Reading a binder interface on an Hsp20 family protein, one replacement at a time

Two cysteines sit side by side on the surface of this target, an unusual feature for a binder to meet. Around them lie an exposed edge strand, several tyrosines and a scatter of acidic residues, so a partner has to satisfy greasy, polar and charged neighbors at once. The target is an Hsp20 family protein from Candidatus Lokiarchaeota archaeon, and the binder is a minibinder of 92 residues.

Everything said here about structure and binding comes from computer prediction, not from measurement.

Target sequence: MTESIKSEEKPSVEKVEENKPRKRVFTPEFCSYTNEEGNGYLMEIELPGVDKDDILLKMNDENIFITGETDVIRYIGSYALCCPIEPKEARAIYKNGLLKIQAPFKEIELNTIDINVE
Starting binder sequence: PPKGMEITVDEVIIKYNPKTGSYIITIYLRVIYKGILIPVIIIIRIDKNGNYDYQMEFFSKDPRALKVAREVRDYFRDVIKSGDISQYIYNQ

This is the structural model for those sequences.
């Protein structure tokens, strides 16, 4: 168990984050599952206590970026996905502190070239 | 692990960054539970001060798998938070 040395009154004397509010930073739990059809992800990110309007969610083919905050906690997460997705088809719903994201896998390219064997 | 949950560790990769003093631990597992095989990837990141975060990925095309995978997730969440995950990291 690690004890914090943070000041209760003045964040400016904290050793963490000079010149900044003293919110603690956590990376949310992220879980992904293959969806029932087997063609995409169902992903879940835990953001307890965050107001929906304070969530920033960004995605590309292989990565998810999330921020959110409460009065005392700042959530920052960056997650690499095993299988690429099509982010333009992603859908996200936030309810009861849980962000659920569905996204289909990106279509596999079948372009091939001959490889010289030495 | 819960009765009937069979866990096999396939590979553990530990990467250390000497500039930051941090570790990234990737654990590849297969879990058989309630008749369903679920491949799992757990990634744990540990900073120089011992603070950590994690993510988990569960893979199965079985339509019954989602509920079972969440039970497997609950087990590993508890194991990570208790520190008992070390049994799956070392001595493999």
């Amino acid at each position: 168990m690690t004890e914090s040395i943070k000041s209760e009154e003045k964040p400016s004397v904290e050793k963490v984050e000079e010149n900044k509010p003293r919110k603690r930073v956590f990376t949310p739990e992220f879980c992904s599952y293959t969806n029932e059809e087997g063609n995409g992800y169902l992903m879940e990110i835990e953001l307890p206590g965050v107001d929906k309007d304070d969530i920033l969610l960004k995605m590309n083919d292989e990565n998810i970026f999330i921020t959110g905050e409460t009065d005392v906690i700042r959530y920052i997460g960056s997650y690499a996905l095993c299988c690429p997705i099509e982010p333009k088809e992603a859908r996200a719903i936030y309810k009861n502190g849980l962000l659920k994201i569905q996204a289909p896998f990106k279509e596999i390219e079948l372009n091939t070239i001959d490889i010289n064997v030495e | 692990p819960p009765k009937g949950m069979e866990i096999t560790v396939d590979e553990v990769i530990i990467k250390y960054n000497p500039k930051t003093g941090s570790y990234i631990i990737t654990i590849y597992l297969r879990v058989i539970y309630k008749g369903i095989l679920i491949p799992v990837i757990i990634i744990i990141r540990i900073d120089k001060n011992g603070n950590y975060d994690y993510q988990m990925e569960f893979f199965s095309k079985d339509p019954r798998a989602l509920k079972v995978a969440r039970e497997v997730r609950d087990y590993f969440r508890d194991v990570i938070k208790s520190g008992d995950i070390s049994q799956y990291i070392y001595n493999q």

In the starting model, binder strand 4 (Asp53 to Phe59) lies along the target's edge strand, Phe30 to Thr34, and shares backbone hydrogen bonds with it. Phe59 and Ile41, on the neighboring strand 3, reach the target's Cys82. Across the site, binder helix 1 sets Arg70, Arg73 and Arg77 against the target's Glu44, Glu46 and Glu29. Each trial below changes the working design, meaning the best version so far.

Q: Trial 1 makes two replacements, I41R on strand 3 and K81R near the end of helix 1. What do they do together?
A: The pair is predicted to stabilize the complex, so both enter the working design. Ile41 rested on the target's Cys82, whereas Arg41 only grazes Ala80, Leu81 and Cys82. Lys81 had no steady partner, but Arg81 forms a salt bridge with the target's Glu29. That new charge pairing may be the useful part, though the trial cannot separate the two.

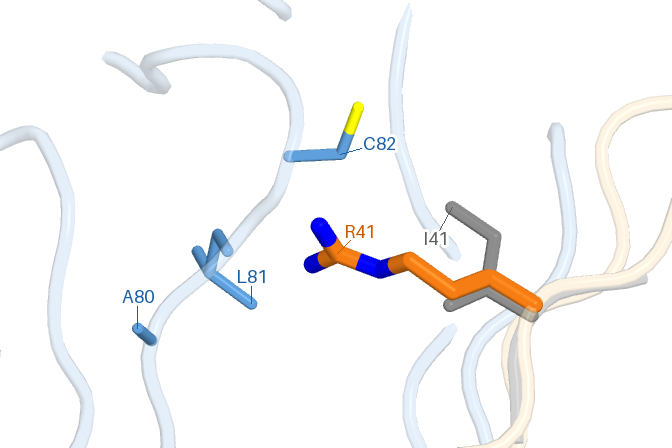
I41R, with the old side chain in gray, the new one in orange and the target's Ala80, Leu81 and Cys82 in blue. The close-ups each come from a single predicted structure, whose polar contacts are dashed; only those that persist from model to model count as bonds in the text.

Q: Trial 2 is M56K, in the middle of strand 4. Does a charged side chain suit this spot?
A: No; it is strongly predicted to destabilize the complex, and Met56 stays. Lys56 keeps the backbone bonds to the target's Phe30 and Ser32, still touches Cys31 and even gains a salt bridge with Glu29. The likely cost is placing a charged group where an uncharged one lay against Cys31.

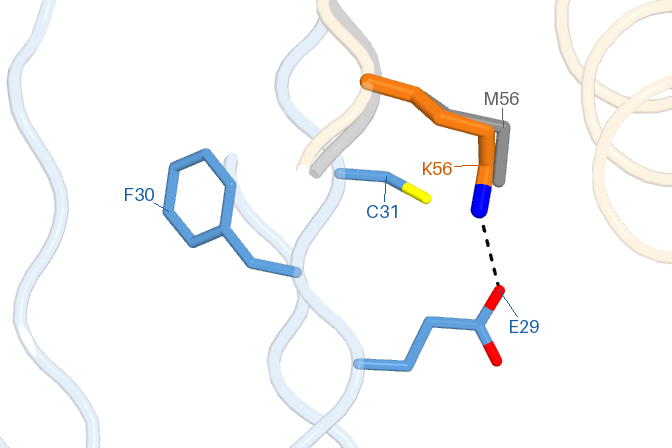
M56K beside the target's Glu29, Phe30 and Cys31.

Q: Trial 3 joins Y54T and M56I, two positions on strand 4. How does the pair fare?
A: It is predicted to destabilize the complex by a wide margin, and the working design is unchanged. Tyr54 had leaned on the target's Glu29 and hydrogen-bonded to it; Thr54 has only a backbone bond to Phe30. Ile56 keeps its backbone bonds and its contact with Cys31 but leaves Glu29. The smaller Thr probably cannot replace what Tyr offered, though Ile56 may share the blame.

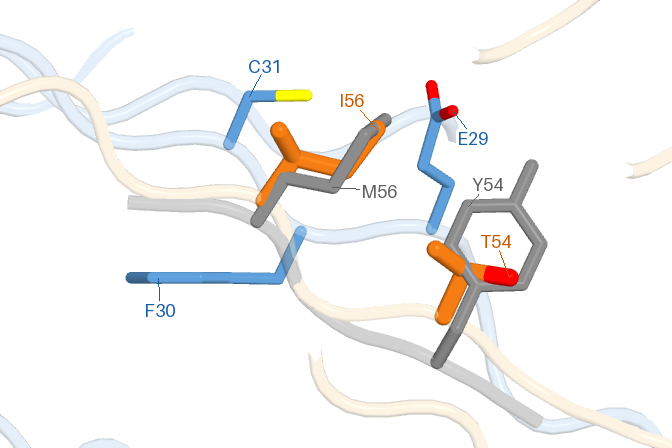
M56I and Y54T near the target's Glu29, Phe30 and Cys31.

Q: Trial 4 combines Y54N with E57I, both on strand 4. Is the complex still well defined?
A: Hardly: the pair is strongly predicted to destabilize it, with no clear placement for the binder, and neither replacement is kept. Tyr54 had held the target's Glu29, while the side chain of Glu57 had hydrogen-bonded to the backbone of Cys82. Ile57 cannot make such a bond, which may matter, but the two effects are not separable.

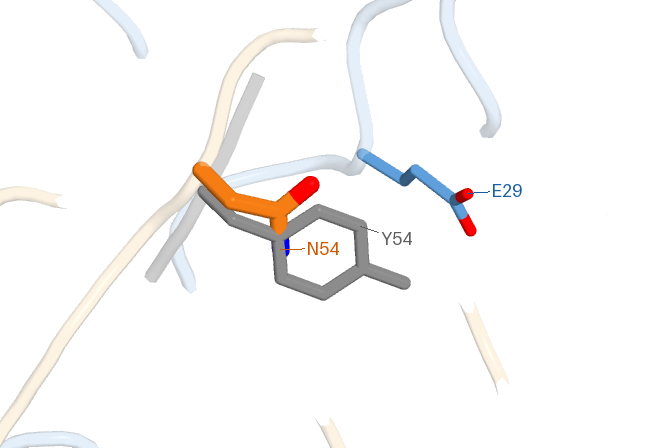
Y54N and the target's Glu29.

Q: Trial 5 pairs M56F with F58I on strand 4. What does moving the aromatic ring do?
A: This too is predicted to destabilize the complex strongly, so the working design stands. The contacts barely register it: Phe56 keeps Met56's neighbors, the target's Glu29 and Cys31, and Ile58 touches Cys31 as well as Tyr33. Every backbone bond survives. Losing the aromatic ring beside Tyr33 is one possible reason, but the contacts do not settle it.

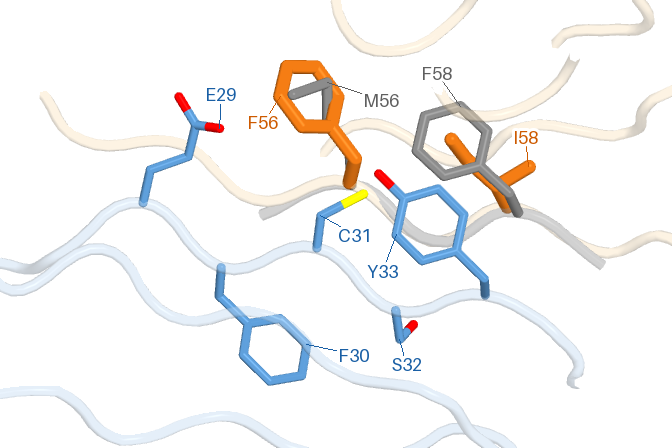
M56F and F58I against the target's Glu29, Phe30, Cys31, Ser32 and Tyr33.

Q: Trial 6 changes N51F, at the start of strand 4, and P63D, in the loop before helix 1. Do these outlying positions matter?
A: Together they are predicted to destabilize the complex, and neither is carried forward. Asn51 only brushed the target's Glu3, and Phe51 finds no steady partner. Asp63 sits near the target's Glu36, so repulsion between like charges is a plausible cost. Leu66 of the binder also loses its contact with the target's Leu42.

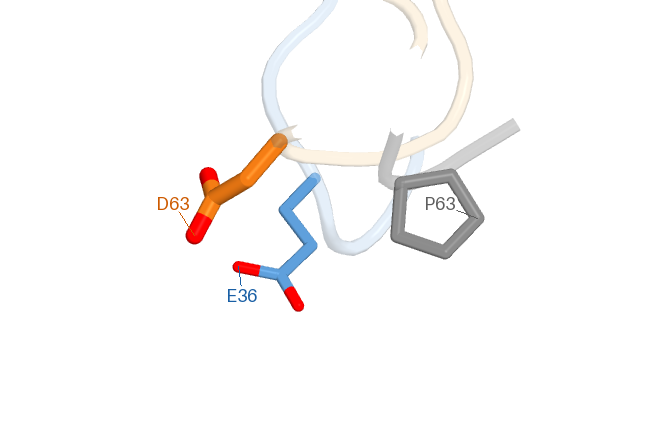
P63D near the target's Glu36, with the old binder laid onto the new pose.

Q: Trial 7 tests F58H alone on strand 4. Can histidine stand in for phenylalanine?
A: Not well: the replacement is predicted to destabilize the complex, and Phe58 remains. His58 still lies against the target's Tyr33, keeps the backbone bonds to Ser32 and Thr34, and adds a side-chain hydrogen bond to the backbone of Ser32. Yet the whole pose shifts. The more polar ring may simply suit this spot less.

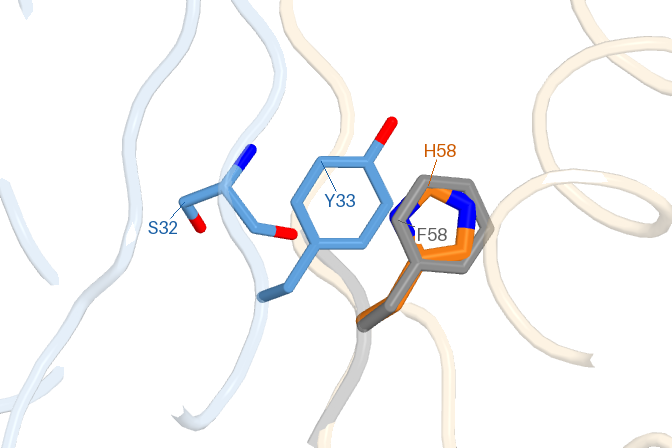
F58H with the target's Ser32 and Tyr33.

Q: Trial 8 makes E57K and F59L, again on strand 4. What becomes of the region near the cysteines?
A: The pair is strongly predicted to destabilize the complex, leaving no reliable placement, and the working design keeps Glu57 and Phe59. Glu57 had hydrogen-bonded to the backbone of the target's Cys82, and Phe59 had rested on the same residue. Lys57 reverses the charge and Leu59 removes a ring; either could be harmful.

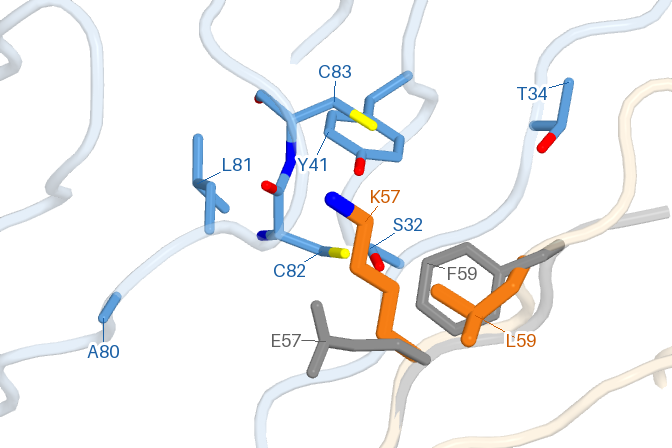
E57K and F59L, laid onto the earlier design's pose, near the target's Ser32, Thr34, Tyr41, Ala80, Leu81, Cys82 and Cys83.

Q: Trial 9 is P39R on strand 3. Can a residue away from the target make a difference?
A: It is predicted to stabilize the complex, and Arg39 joins the working design. Neither Pro39 nor Arg39 has a steady contact with the target, so the contacts do not explain the gain. Proline often fits poorly within strands, which hints at a benefit inside the binder itself.

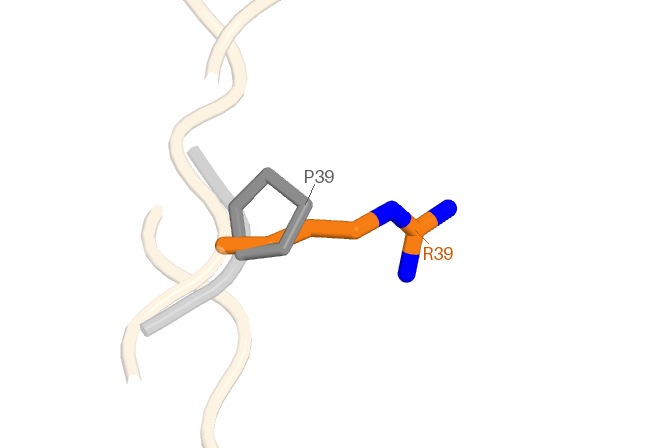
P39R, with no target residue close enough to be drawn.

Q: Trial 10 joins F58D on strand 4 with R73N on helix 1. Can new hydrogen bonds make up for the lost side chains?
A: Apparently not, since the pair is predicted to destabilize the complex strongly and is dropped. Asp58 gains side-chain hydrogen bonds to the target's Thr34 but leaves Cys31. Asn73 gives up Arg73's salt bridge with Glu44 and its hydrogen bond to Tyr33. Losing both a ring and a positive charge probably hurts, in unknown shares.

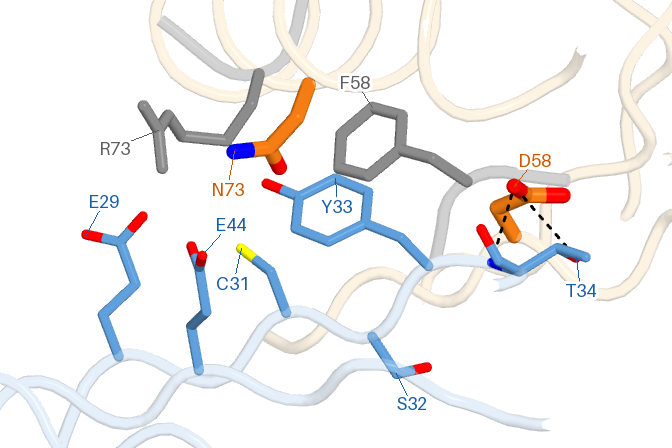
F58D and R73N near the target's Glu29, Cys31, Ser32, Tyr33, Thr34 and Glu44.

Q: Trial 11 tries R41L on strand 3 with F59Y on strand 4. Does this suit the cysteine region?
A: The two are predicted to destabilize the complex, so Arg41 and Phe59 stay. Leu41 just grazes the target's Cys82. Tyr59 has only light contact with Thr34, Tyr41 and Cys82, where Phe59 had rested firmly on Cys82. The added hydroxyl may fit poorly there, though Leu41 could also contribute.

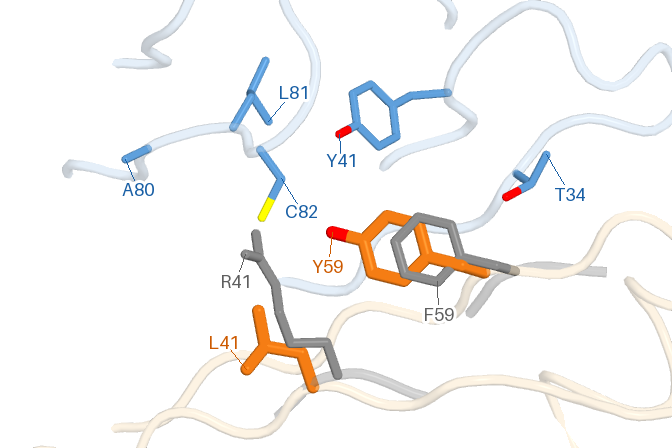
F59Y and R41L beside the target's Thr34, Tyr41, Ala80, Leu81 and Cys82.

Q: Trial 12 returns to M56F, this time alone. What does the larger ring do by itself?
A: On its own it is predicted to destabilize the complex, and Met56 is retained. Phe56 keeps the backbone bonds to the target's Phe30 and Ser32 and its contact with Cys31, but no longer touches Glu29. The bulky, rigid ring may fit less easily than flexible Met.

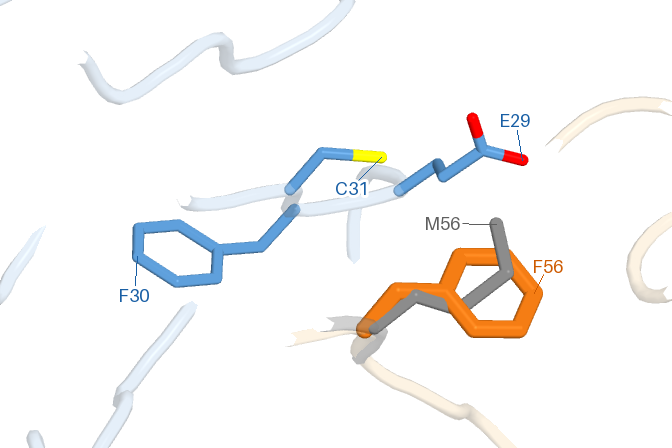
M56F with the target's Glu29, Phe30 and Cys31.

Q: Trial 13 makes D53N, early on strand 4, and R64K, in the loop before helix 1. Do these gentle replacements register?
A: They are predicted to leave the complex about as stable as before, and the working design does not take them up. Asn53 touches the target's Thr27 just as Asp53 did, and residue 64 has no steady partner either way. Little change in contact fits little change in outcome.

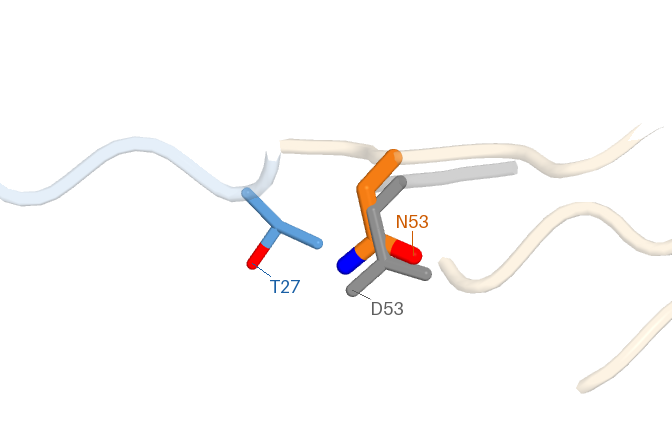
D53N next to the target's Thr27.

Q: Trial 14 pairs R41I on strand 3, restoring the starting residue, with Q55Y on strand 4. What does this combination bring?
A: It is predicted to stabilize the complex, and both replacements are carried forward. Ile41 again rests on the target's Cys82. Tyr55 keeps Gln55's contacts with Phe30 and Tyr79 and its side-chain hydrogen bond to the backbone of Ala80. Nearby, Glu57 gains hydrogen bonds to Ser32 and Tyr41. An aromatic ring beside Phe30 and Tyr79 may help, but credit cannot be divided.

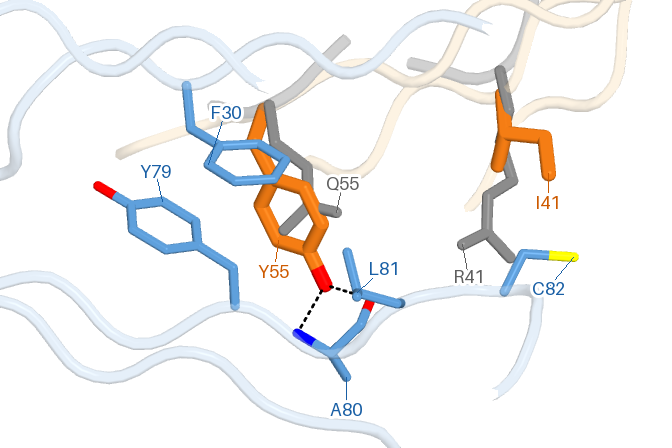
Q55Y and R41I with the target's Phe30, Tyr79, Ala80, Leu81 and Cys82.

Q: Trial 15 is M56V on strand 4. Will a smaller greasy residue do?
A: It is strongly predicted to destabilize the complex, with the binder no longer clearly placed, so Met56 stays. Before the replacement, this residue's steady contacts were backbone bonds to the target's Phe30 and Ser32. Val is shorter and may fill the space less well, but the contacts do not prove it.

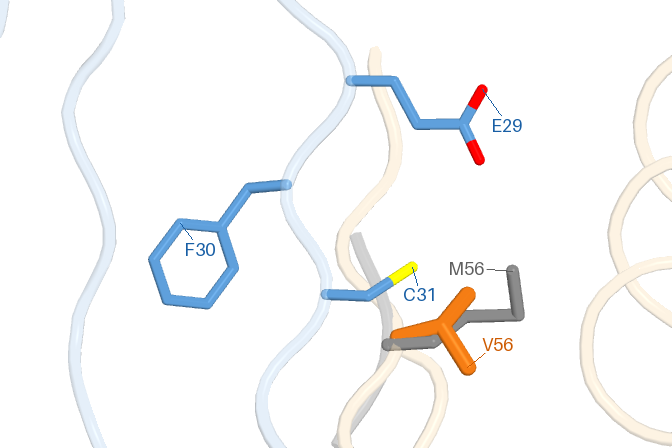
M56V, laid onto the earlier design's pose, near the target's Glu29, Phe30 and Cys31.

Q: Trial 16 is E57D on strand 4. Is the negative charge enough?
A: No, the shorter acid is predicted to destabilize the complex strongly, with no dependable pose, and Glu57 is kept. Glu57 had hydrogen-bonded to the target's Ser32 and Tyr41 and to the backbone of Cys82. Asp is one carbon shorter and probably cannot reach them all.

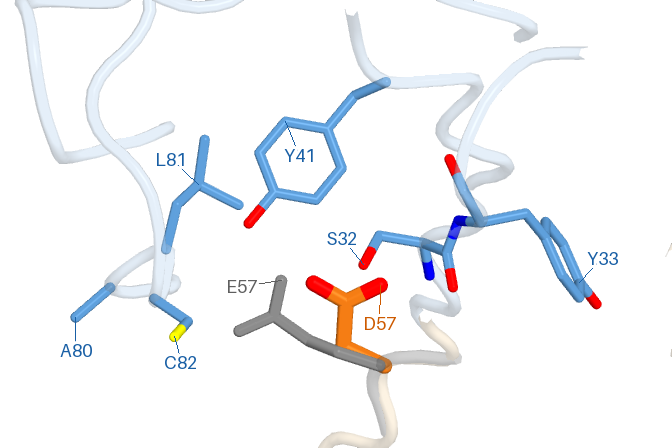
E57D, laid onto the earlier design's pose, with the target's Ser32, Tyr33, Tyr41, Ala80, Leu81 and Cys82.

Q: Trial 17 is R45G on strand 3. What happens when the side chain is removed?
A: The replacement is strongly predicted to destabilize the complex, again without a clear placement, and Arg45 remains. Its side chain had hydrogen-bonded to the backbone of the target's Ser78. Gly has no side chain to do so, which likely accounts for part of the loss.

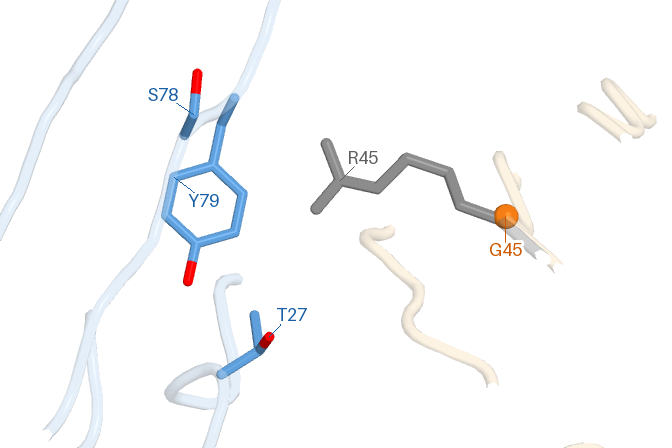
R45G, laid onto the earlier design's pose, near the target's Thr27, Ser78 and Tyr79.

Q: Trial 18 makes R70K and R77K on helix 1. Are lysine and arginine interchangeable here?
A: Not by this prediction: the pair is expected to destabilize the complex, and both arginines stay. Lys70 still meets the target's Tyr33 and Glu44, and Lys77 keeps its salt bridges with Glu29 and Glu46 but lies less closely on Glu29. Lysine lacks arginine's broad, flat charged group, which may explain the loss.

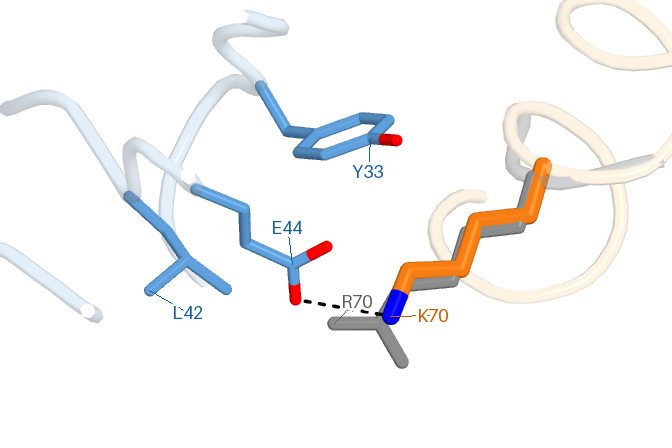
R70K with the target's Tyr33, Leu42 and Glu44.

The best design overall is the working design left by trial 14. It differs from the start by P39R, Q55Y and K81R, and is strongly predicted to stabilize the complex relative to it.

Best binder sequence: PPKGMEITVDEVIIKYNPKTGSYIITIYLRVIYKGILIRVIIIIRIDKNGNYDYYMEFFSKDPRALKVAREVRDYFRDVIRSGDISQYIYNQ

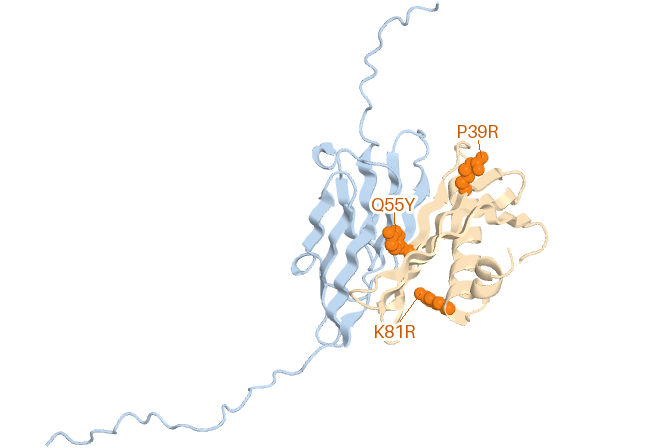
The whole complex, with the target in pale blue, the binder in pale orange and the side chains that differ from the start as orange spheres.

What does this target want from a binder? The predictions favor a strand that pairs with the target's Phe30 to Thr34 and carries the right side chains. Position 56 favors Met; Lys, Phe and Val each lose alone, and Ile loses alongside Y54T. Position 57 favors Glu, since even Asp fails. Position 58 favors Phe near Tyr33 and Cys31: His loses alone, Ile and Asp in pairs. Tyr at 55 looks promising beside Phe30 and Tyr79, though it arrived with Ile41.

Around the cysteines, Phe59 looks preferable to Leu or Tyr, but only paired trials say so, and position 41 remains unresolved. Tyr54 facing Glu29 carries the same doubt. Arg45 should stay rather than become Gly. On the helix, arginines suit the target's Glu29, Glu44 and Glu46, with lysine a weaker substitute at 70 and 77 together. It seems wise to avoid a negative charge near Glu36, and to remember that Arg39 helps for reasons the contacts do not show.